The site on Peptidase M19 posed a mixed chemical problem. It was built from loops, where arginines and exposed backbone groups lay among aromatic and aliphatic side chains. An antibody had to cover the nonpolar surfaces while supplying partners for any polar groups it shielded from water.

Target sequence: MAAEGADFLEGDAGRLEDAWRRHALRHLQLTHYRVNELGDIQTAPPVHGGLTDFGAEVIRLCNRLGIVVDVAHGTQALVKRAAAVTTRPLVLSHTALSQRPSRYGRAISAEHARLIADTDGVIGVWPLAATYPSLAAMAGGIRAMVDVVGVRHVGVGTDMLGLLGPSALDSYRKLPQLARALLDAGFTQEEAGLILGGNYARVWAATMTS

Starting antibody Fv: VH: QVQLQESGPGLVKPSETLSLTCTVSGFLVGDMILHWVRQAPGKGLEWLGVIIDLGFREYNTPFTSRLTISVDTSKNQFSLKLSSVTAADTAVYYCARANEFLDTHWGQGTLVTVSS VL: EIVLTQSPDFQSVTPKEKVTITCRASQSVGESLHWYQQKPDQSPKLLIKHADELASGIPSRFSGSGSGTDFTLTINSLEAEDAATYYCQQEPSTPDTFGQGTKLEIK

Binder residues are marked HC (heavy chain) or LC (light chain), and unmarked residues belong to the target. Numbering is sequential along each chain. All structures and effects on binding came from computational prediction, and none was measured.

In the starting model, the HC CDR-H2 loop lay against target Y33, T43 to P45 and Y104, CDR-H3 reached R106, W126 and their neighbours, and the LC engaged R100. Each variant was compared with the parent sequence, the best design at that point.

## Variant 1: HC F56N

HC F56N, in CDR-H2, was predicted to be strongly advantageous. The phenylalanine had rested on target A44 and P45, whereas asparagine hydrogen-bonded to T43 and to the backbone of Y33 and T43. HC I33, H35 and V50 also gained contact with target Y104. A small amide apparently suited this exposed backbone better than a ring, and the mutation was carried forward.

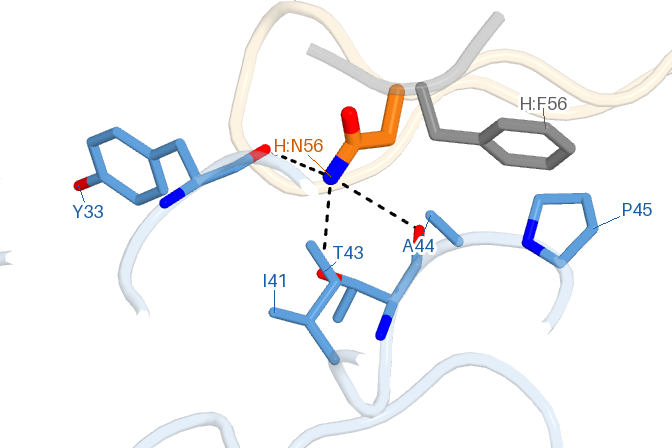
HC F56N with the old side chain in gray, the new one in orange, and target Y33, I41, T43, A44 and P45 in blue. In every panel, a dashed line is a polar contact in that particular model; only those that persist from model to model count as bonds in the text.

## Variant 2: HC D53N

The CDR-H2 mutation HC D53N was predicted to be damaging and was dropped. Aspartate had contacted target Y33 and T43 and hydrogen-bonded to T43, but asparagine only grazed these residues and R106. Since the two side chains are similar in size, the lost hydrogen bond and looser fit were the likely costs.

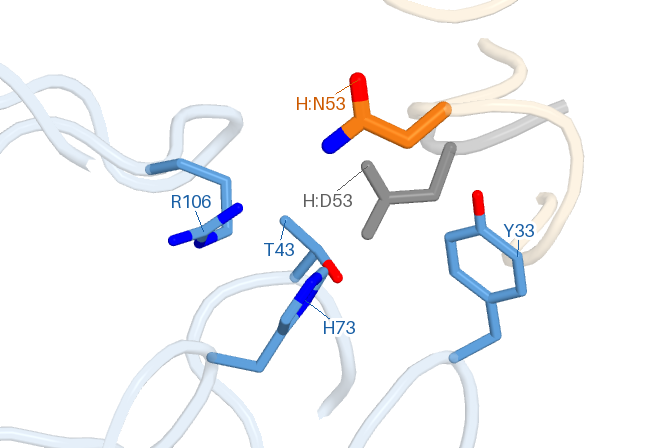
HC D53N beside target Y33, T43, H73 and R106.

## Variant 3: LC H50Q and LC D96Y

Together, LC H50Q in CDR-L2 and LC D96Y in CDR-L3 were predicted to be severely damaging. Glutamine preserved the histidine's contacts with target R100. Tyrosine lay against R103, giving up the aspartate's hydrogen bond and packing with Y104, and HC H35 also lost that target ring. Crowding around Y104 was a plausible cause, although the two mutations were not separated. Neither was kept.

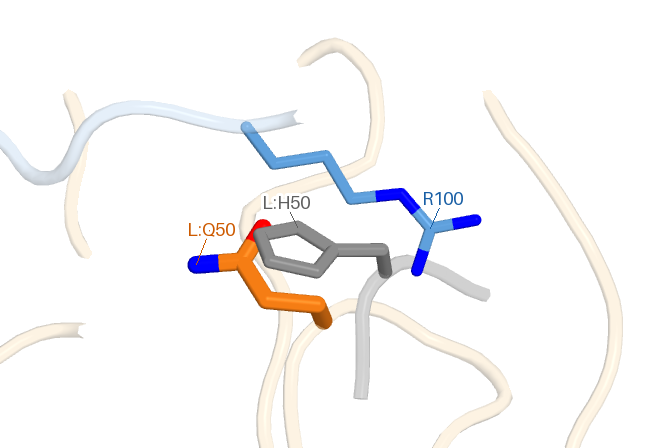
LC H50Q beside target R100.

## Variant 4: HC I52Y

For HC I52Y in CDR-H2, the predicted effect was severely damaging, so isoleucine stayed. It had bridged target T43 and Y104. Tyrosine retained T43 and hydrogen-bonded to R103 but left Y104. HC V50 also lost that ring, and HC D53 lost its hydrogen bond to target T43. The larger side chain probably disturbed a closely fitted patch.

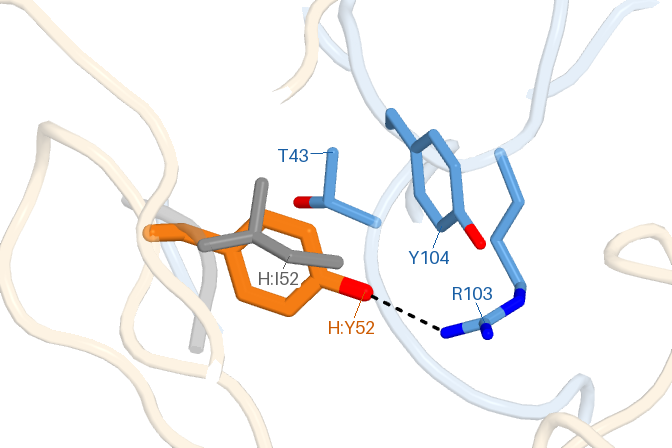
HC I52Y with target T43, R103 and Y104.

## Variant 5: HC F101G

HC F101G removed a CDR-H3 side chain and was predicted to be damaging. Phenylalanine had covered target S98, T131 and Y132, while glycine made no lasting contact. Lost packing, perhaps with added loop flexibility, could explain the result. The parent sequence stood.

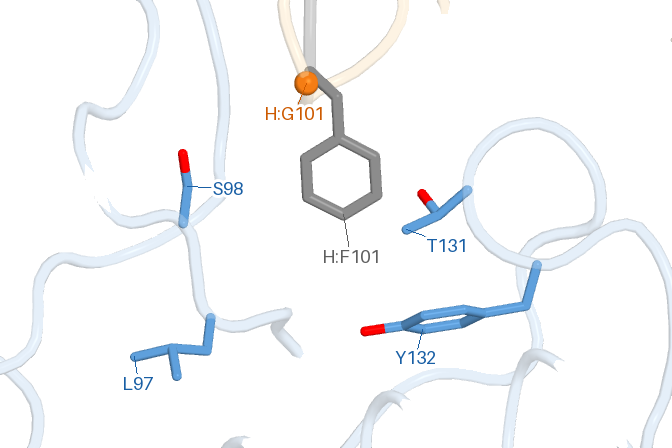
HC F101G with target L97, S98, T131 and Y132.

## Variant 6: HC L28N and HC G30L

The CDR-H1 pair HC L28N and HC G30L was predicted to be tolerated, with no clear gain, and was not adopted. Neither original residue had held a steady contact. The new asparagine met target G165 and P166 and the new leucine met L164, suggesting that extra contact with this loop counted for little.

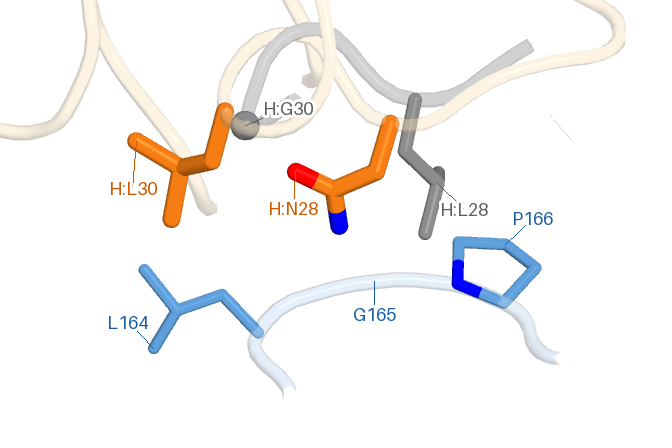
HC L28N and HC G30L beside target L164, G165 and P166.

## Variant 7: HC D53Y

HC D53Y in CDR-H2 was predicted to be advantageous and entered the parent sequence. The aspartate's contacts with target Y33 and T43, including its hydrogen bond, gave way to packing against R106 and W126. An aromatic ring can lie against both a guanidinium group and an indole, which may have repaid the lost bond.

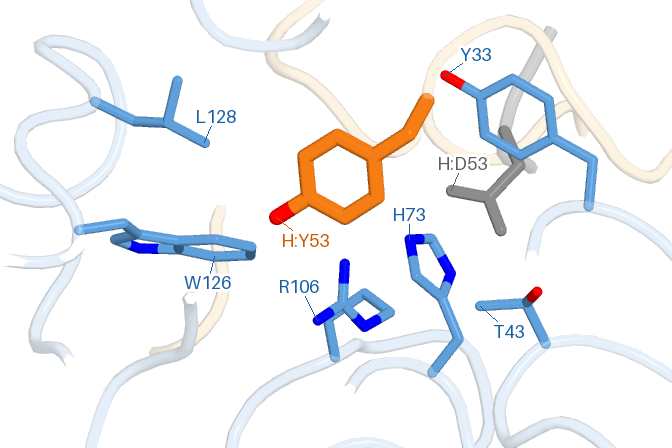
HC D53Y among target Y33, T43, H73, R106, W126 and L128.

## Variant 8: HC Y53I

At the same position, HC Y53I was predicted to be damaging. Isoleucine lost the tyrosine's contacts with target R106 and W126 and only brushed Y33. Hydrophobicity alone seemed insufficient in a side chain with neither tyrosine's reach nor a hydrogen-bonding group. Tyrosine was retained.

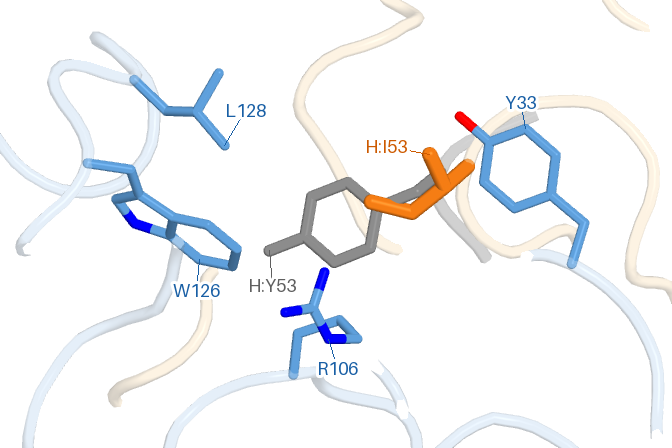
HC Y53I with target Y33, R106, W126 and L128.

## Variant 9: LC E91I

LC E91I, in CDR-L3, was predicted to be tolerated. Glutamate had hydrogen-bonded to the backbone of target R103, whereas isoleucine lay against R103 and Y104. The new packing appeared to offset the lost polar contact, and the parent sequence was left unchanged.

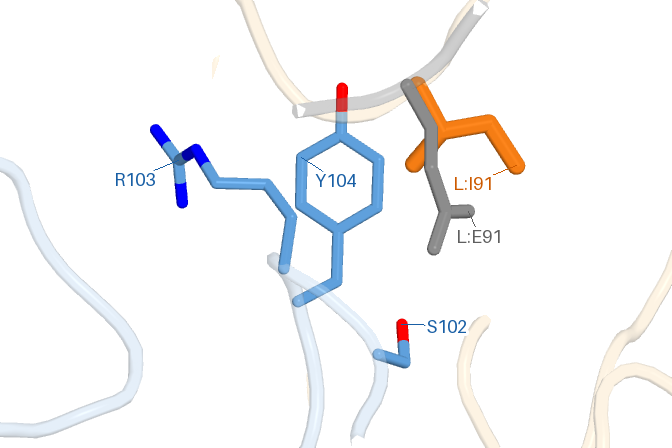
LC E91I beside target S102, R103 and Y104.

## Variant 10: HC H35V

The prediction for HC H35V in CDR-H1 was a damaging effect. Histidine had touched target Y104, but valine made no stable contact with the target, probably because it was too short to reach the ring. Histidine stayed.

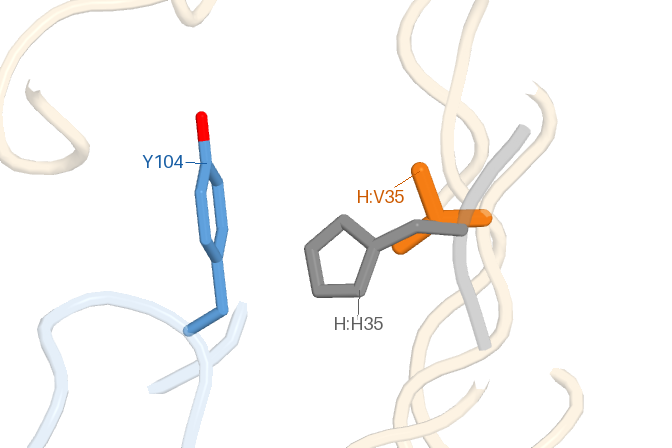
HC H35V beside target Y104.

## Variant 11: HC F27L and LC D96I

Combining HC F27L in CDR-H1 with LC D96I in CDR-L3 was predicted to be tolerated. Leucine covered target A129 and A130 as phenylalanine had, and isoleucine stayed against Y104 without the aspartate's hydrogen bond. HC E100 lost its contacts with target G105 and R106, while HC Y53 and HC R97 gained hydrogen bonds to the target backbone. These shifts may have balanced out, and neither mutation was kept.

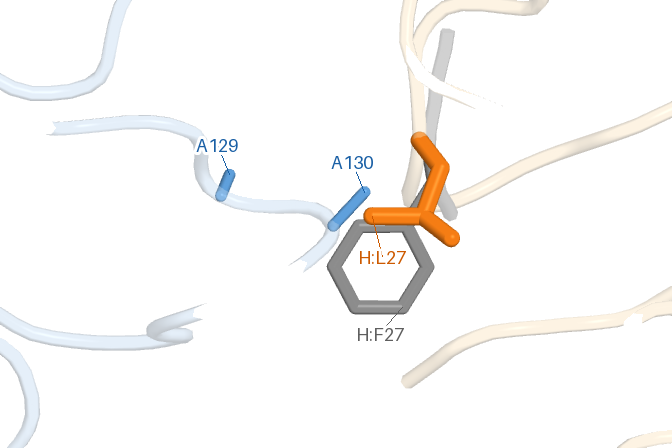
HC F27L with target A129 and A130.

## Variant 12: HC G55E and LC P92K

HC G55E in CDR-H2 and LC P92K in CDR-L3 were jointly predicted to be advantageous, and both were carried forward. Where glycine had made no steady contact, glutamate lay against target Y33 and T43 and hydrogen-bonded to T43. Lysine, like proline, only skimmed R103, although neighbouring LC E91 gained contact with target Y104. The contacts pointed toward the HC mutation, but no variant isolated it.

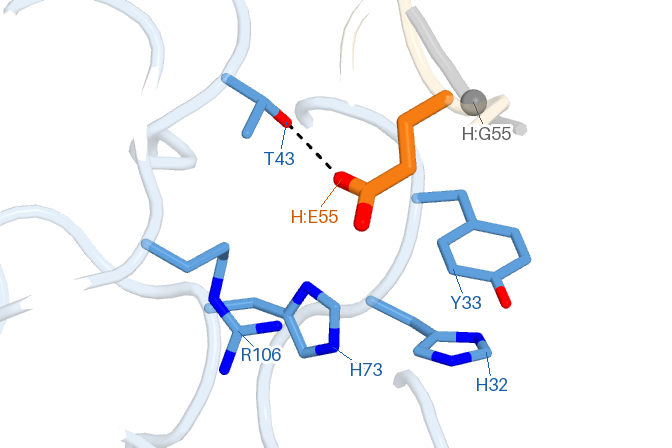
HC G55E among target H32, Y33, T43, H73 and R106.

## Variant 13: HC E100K

HC E100K reversed a charge in CDR-H3 and was predicted to be severely damaging. Glutamate had fitted against target G105, R106, A107 and W126, hydrogen-bonding to the backbone of R106 and A107. The lysine variant could not be placed reliably, so its contacts were unknown, and it was discarded. Lysine cannot accept hydrogen bonds from backbone amides and may also have been repelled by nearby arginines.

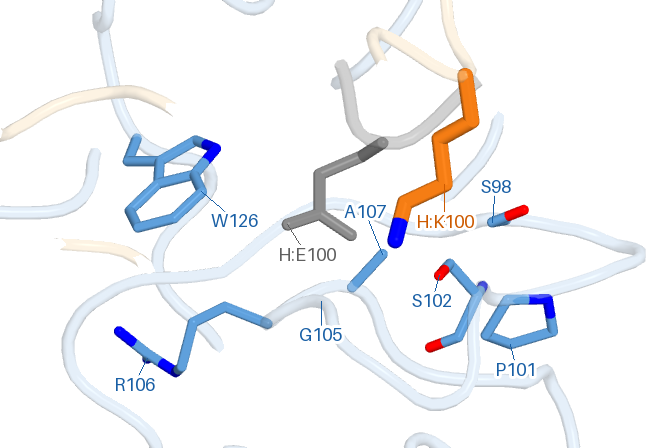
HC E100K with target S98, S102, G105, R106, A107 and W126.

## Variant 14: HC M32Y and HC Y53D

HC M32Y in CDR-H1, paired with the CDR-H2 reversion HC Y53D, was predicted to be tolerated and was not adopted. The new tyrosine settled on target A130, which methionine had scarcely reached. Aspartate traded R106 for contact with Y33 and a hydrogen bond to T43. Meanwhile HC E55 lost its own bond to that threonine, and HC F27 left target A129 and A130. Either HC M32Y compensated for the reversion or HC Y53 mattered less in this background; the pair could not distinguish these readings.

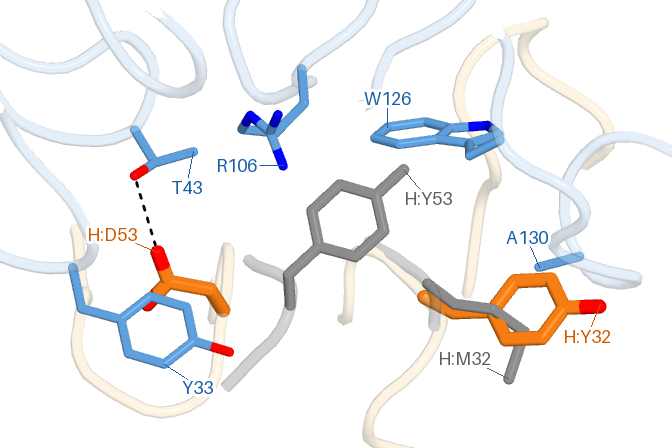
HC Y53D and HC M32Y with target Y33, T43, R106, W126 and A130.

## Variant 15: LC T94P

In CDR-L3, LC T94P was predicted to be tolerated. Proline replaced the threonine's hydrogen bond to target R103 with packing against the same residue, suggesting that the bond was replaceable. The parent sequence remained as it was.

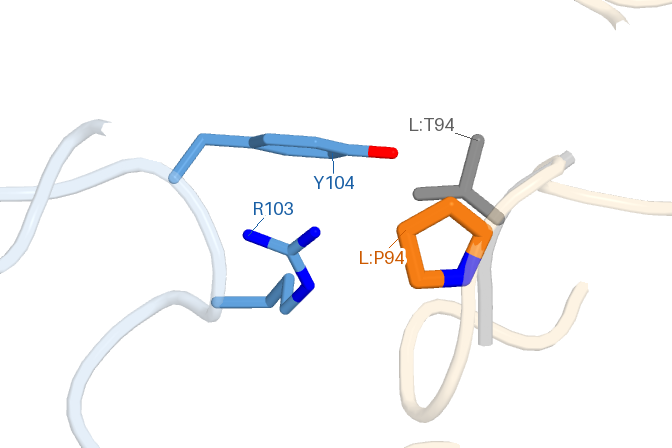
LC T94P beside target R103 and Y104.

## Variant 16: HC G30L and LC D96E

HC G30L in CDR-H1 together with LC D96E in CDR-L3 was predicted to be damaging, and both were dropped. Leucine grazed target G165 where glycine had grazed L164, and glutamate kept the aspartate's hydrogen bond and packing with Y104. These direct contacts did not explain the result. Elsewhere, HC N56 lost packing with target T43 and LC E91 with target Y104, but neither loss could be assigned to one mutation.

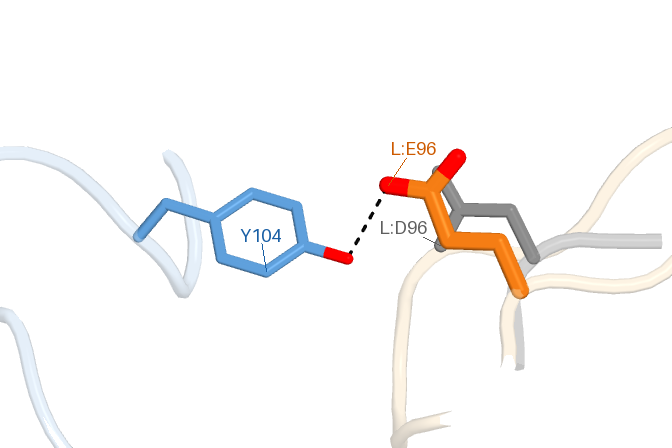
LC D96E beside target Y104.

## Variant 17: HC E100V

The CDR-H3 mutation HC E100V was predicted to be damaging and was not kept. Valine preserved the glutamate's packing with target G105, R106, A107 and W126 and added T131, but lost the backbone hydrogen bonds. Filling this space was apparently no substitute for pairing with its backbone amides.

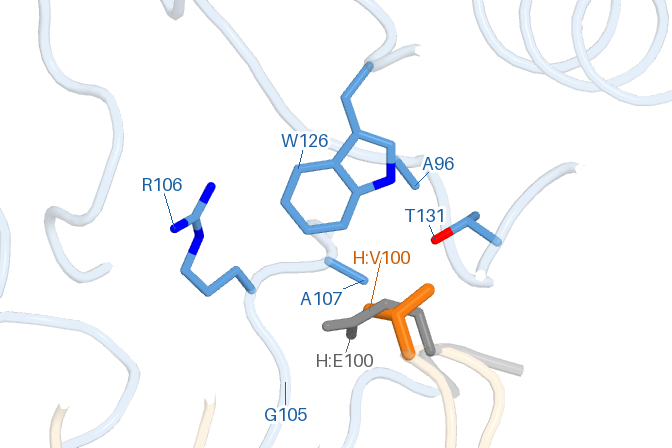
HC E100V among target A96, G105, R106, A107, W126 and T131.

## The final sequence and the site's preferences

The best design was variant 12, which carried HC D53Y, HC G55E, HC F56N and LC P92K. It was predicted to be strongly advantageous relative to the start, with a confidently modelled interface.

Final sequence: VH: QVQLQESGPGLVKPSETLSLTCTVSGFLVGDMILHWVRQAPGKGLEWLGVIIYLENREYNTPFTSRLTISVDTSKNQFSLKLSSVTAADTAVYYCARANEFLDTHWGQGTLVTVSS VL: EIVLTQSPDFQSVTPKEKVTITCRASQSVGESLHWYQQKPDQSPKLLIKHADELASGIPSRFSGSGSGTDFTLTINSLEAEDAATYYCQQEKSTPDTFGQGTKLEIK

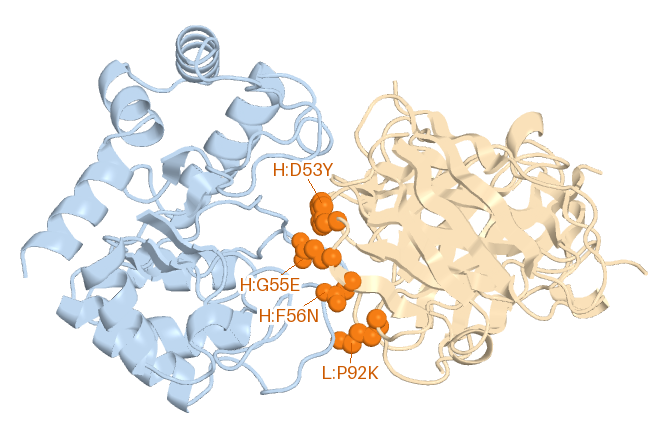
The final complex, with the target in pale blue, the binder in pale orange and the side chains that differ from the start as orange spheres.

The predictions favored polar side chains where the target exposed its backbone: asparagine at HC 56 for target Y33 and T43, and glutamate at HC 100 for target R106 and A107. Glutamate at HC 55 added to the T43 patch, although it was favored only as tested, alongside LC K92. Aromatic rings were preferred at HC 101, against target T131 and Y132, and at HC 53, against target R106, though aspartate there was tolerated together with HC Y32. Around target Y104, the preferred residues were HC I52 and HC H35. LC E31, D52 and E53 formed salt bridges with target R100, but were never varied.

The predictions disfavored lysine or valine at HC 100, tyrosine at HC 52, asparagine or isoleucine at HC 53, and the smaller side chains tried at HC 35 and HC 101. Tyrosine and glutamate at LC 96 were suspect, though each appeared only in a pair. Mutations at LC 91, LC 94 and the start of CDR-H1 were mostly tolerated without benefit. Overall, the models favored matching the target's backbone with hydrogen bonds and preserving the fit around its aromatic rings over simply adding contact.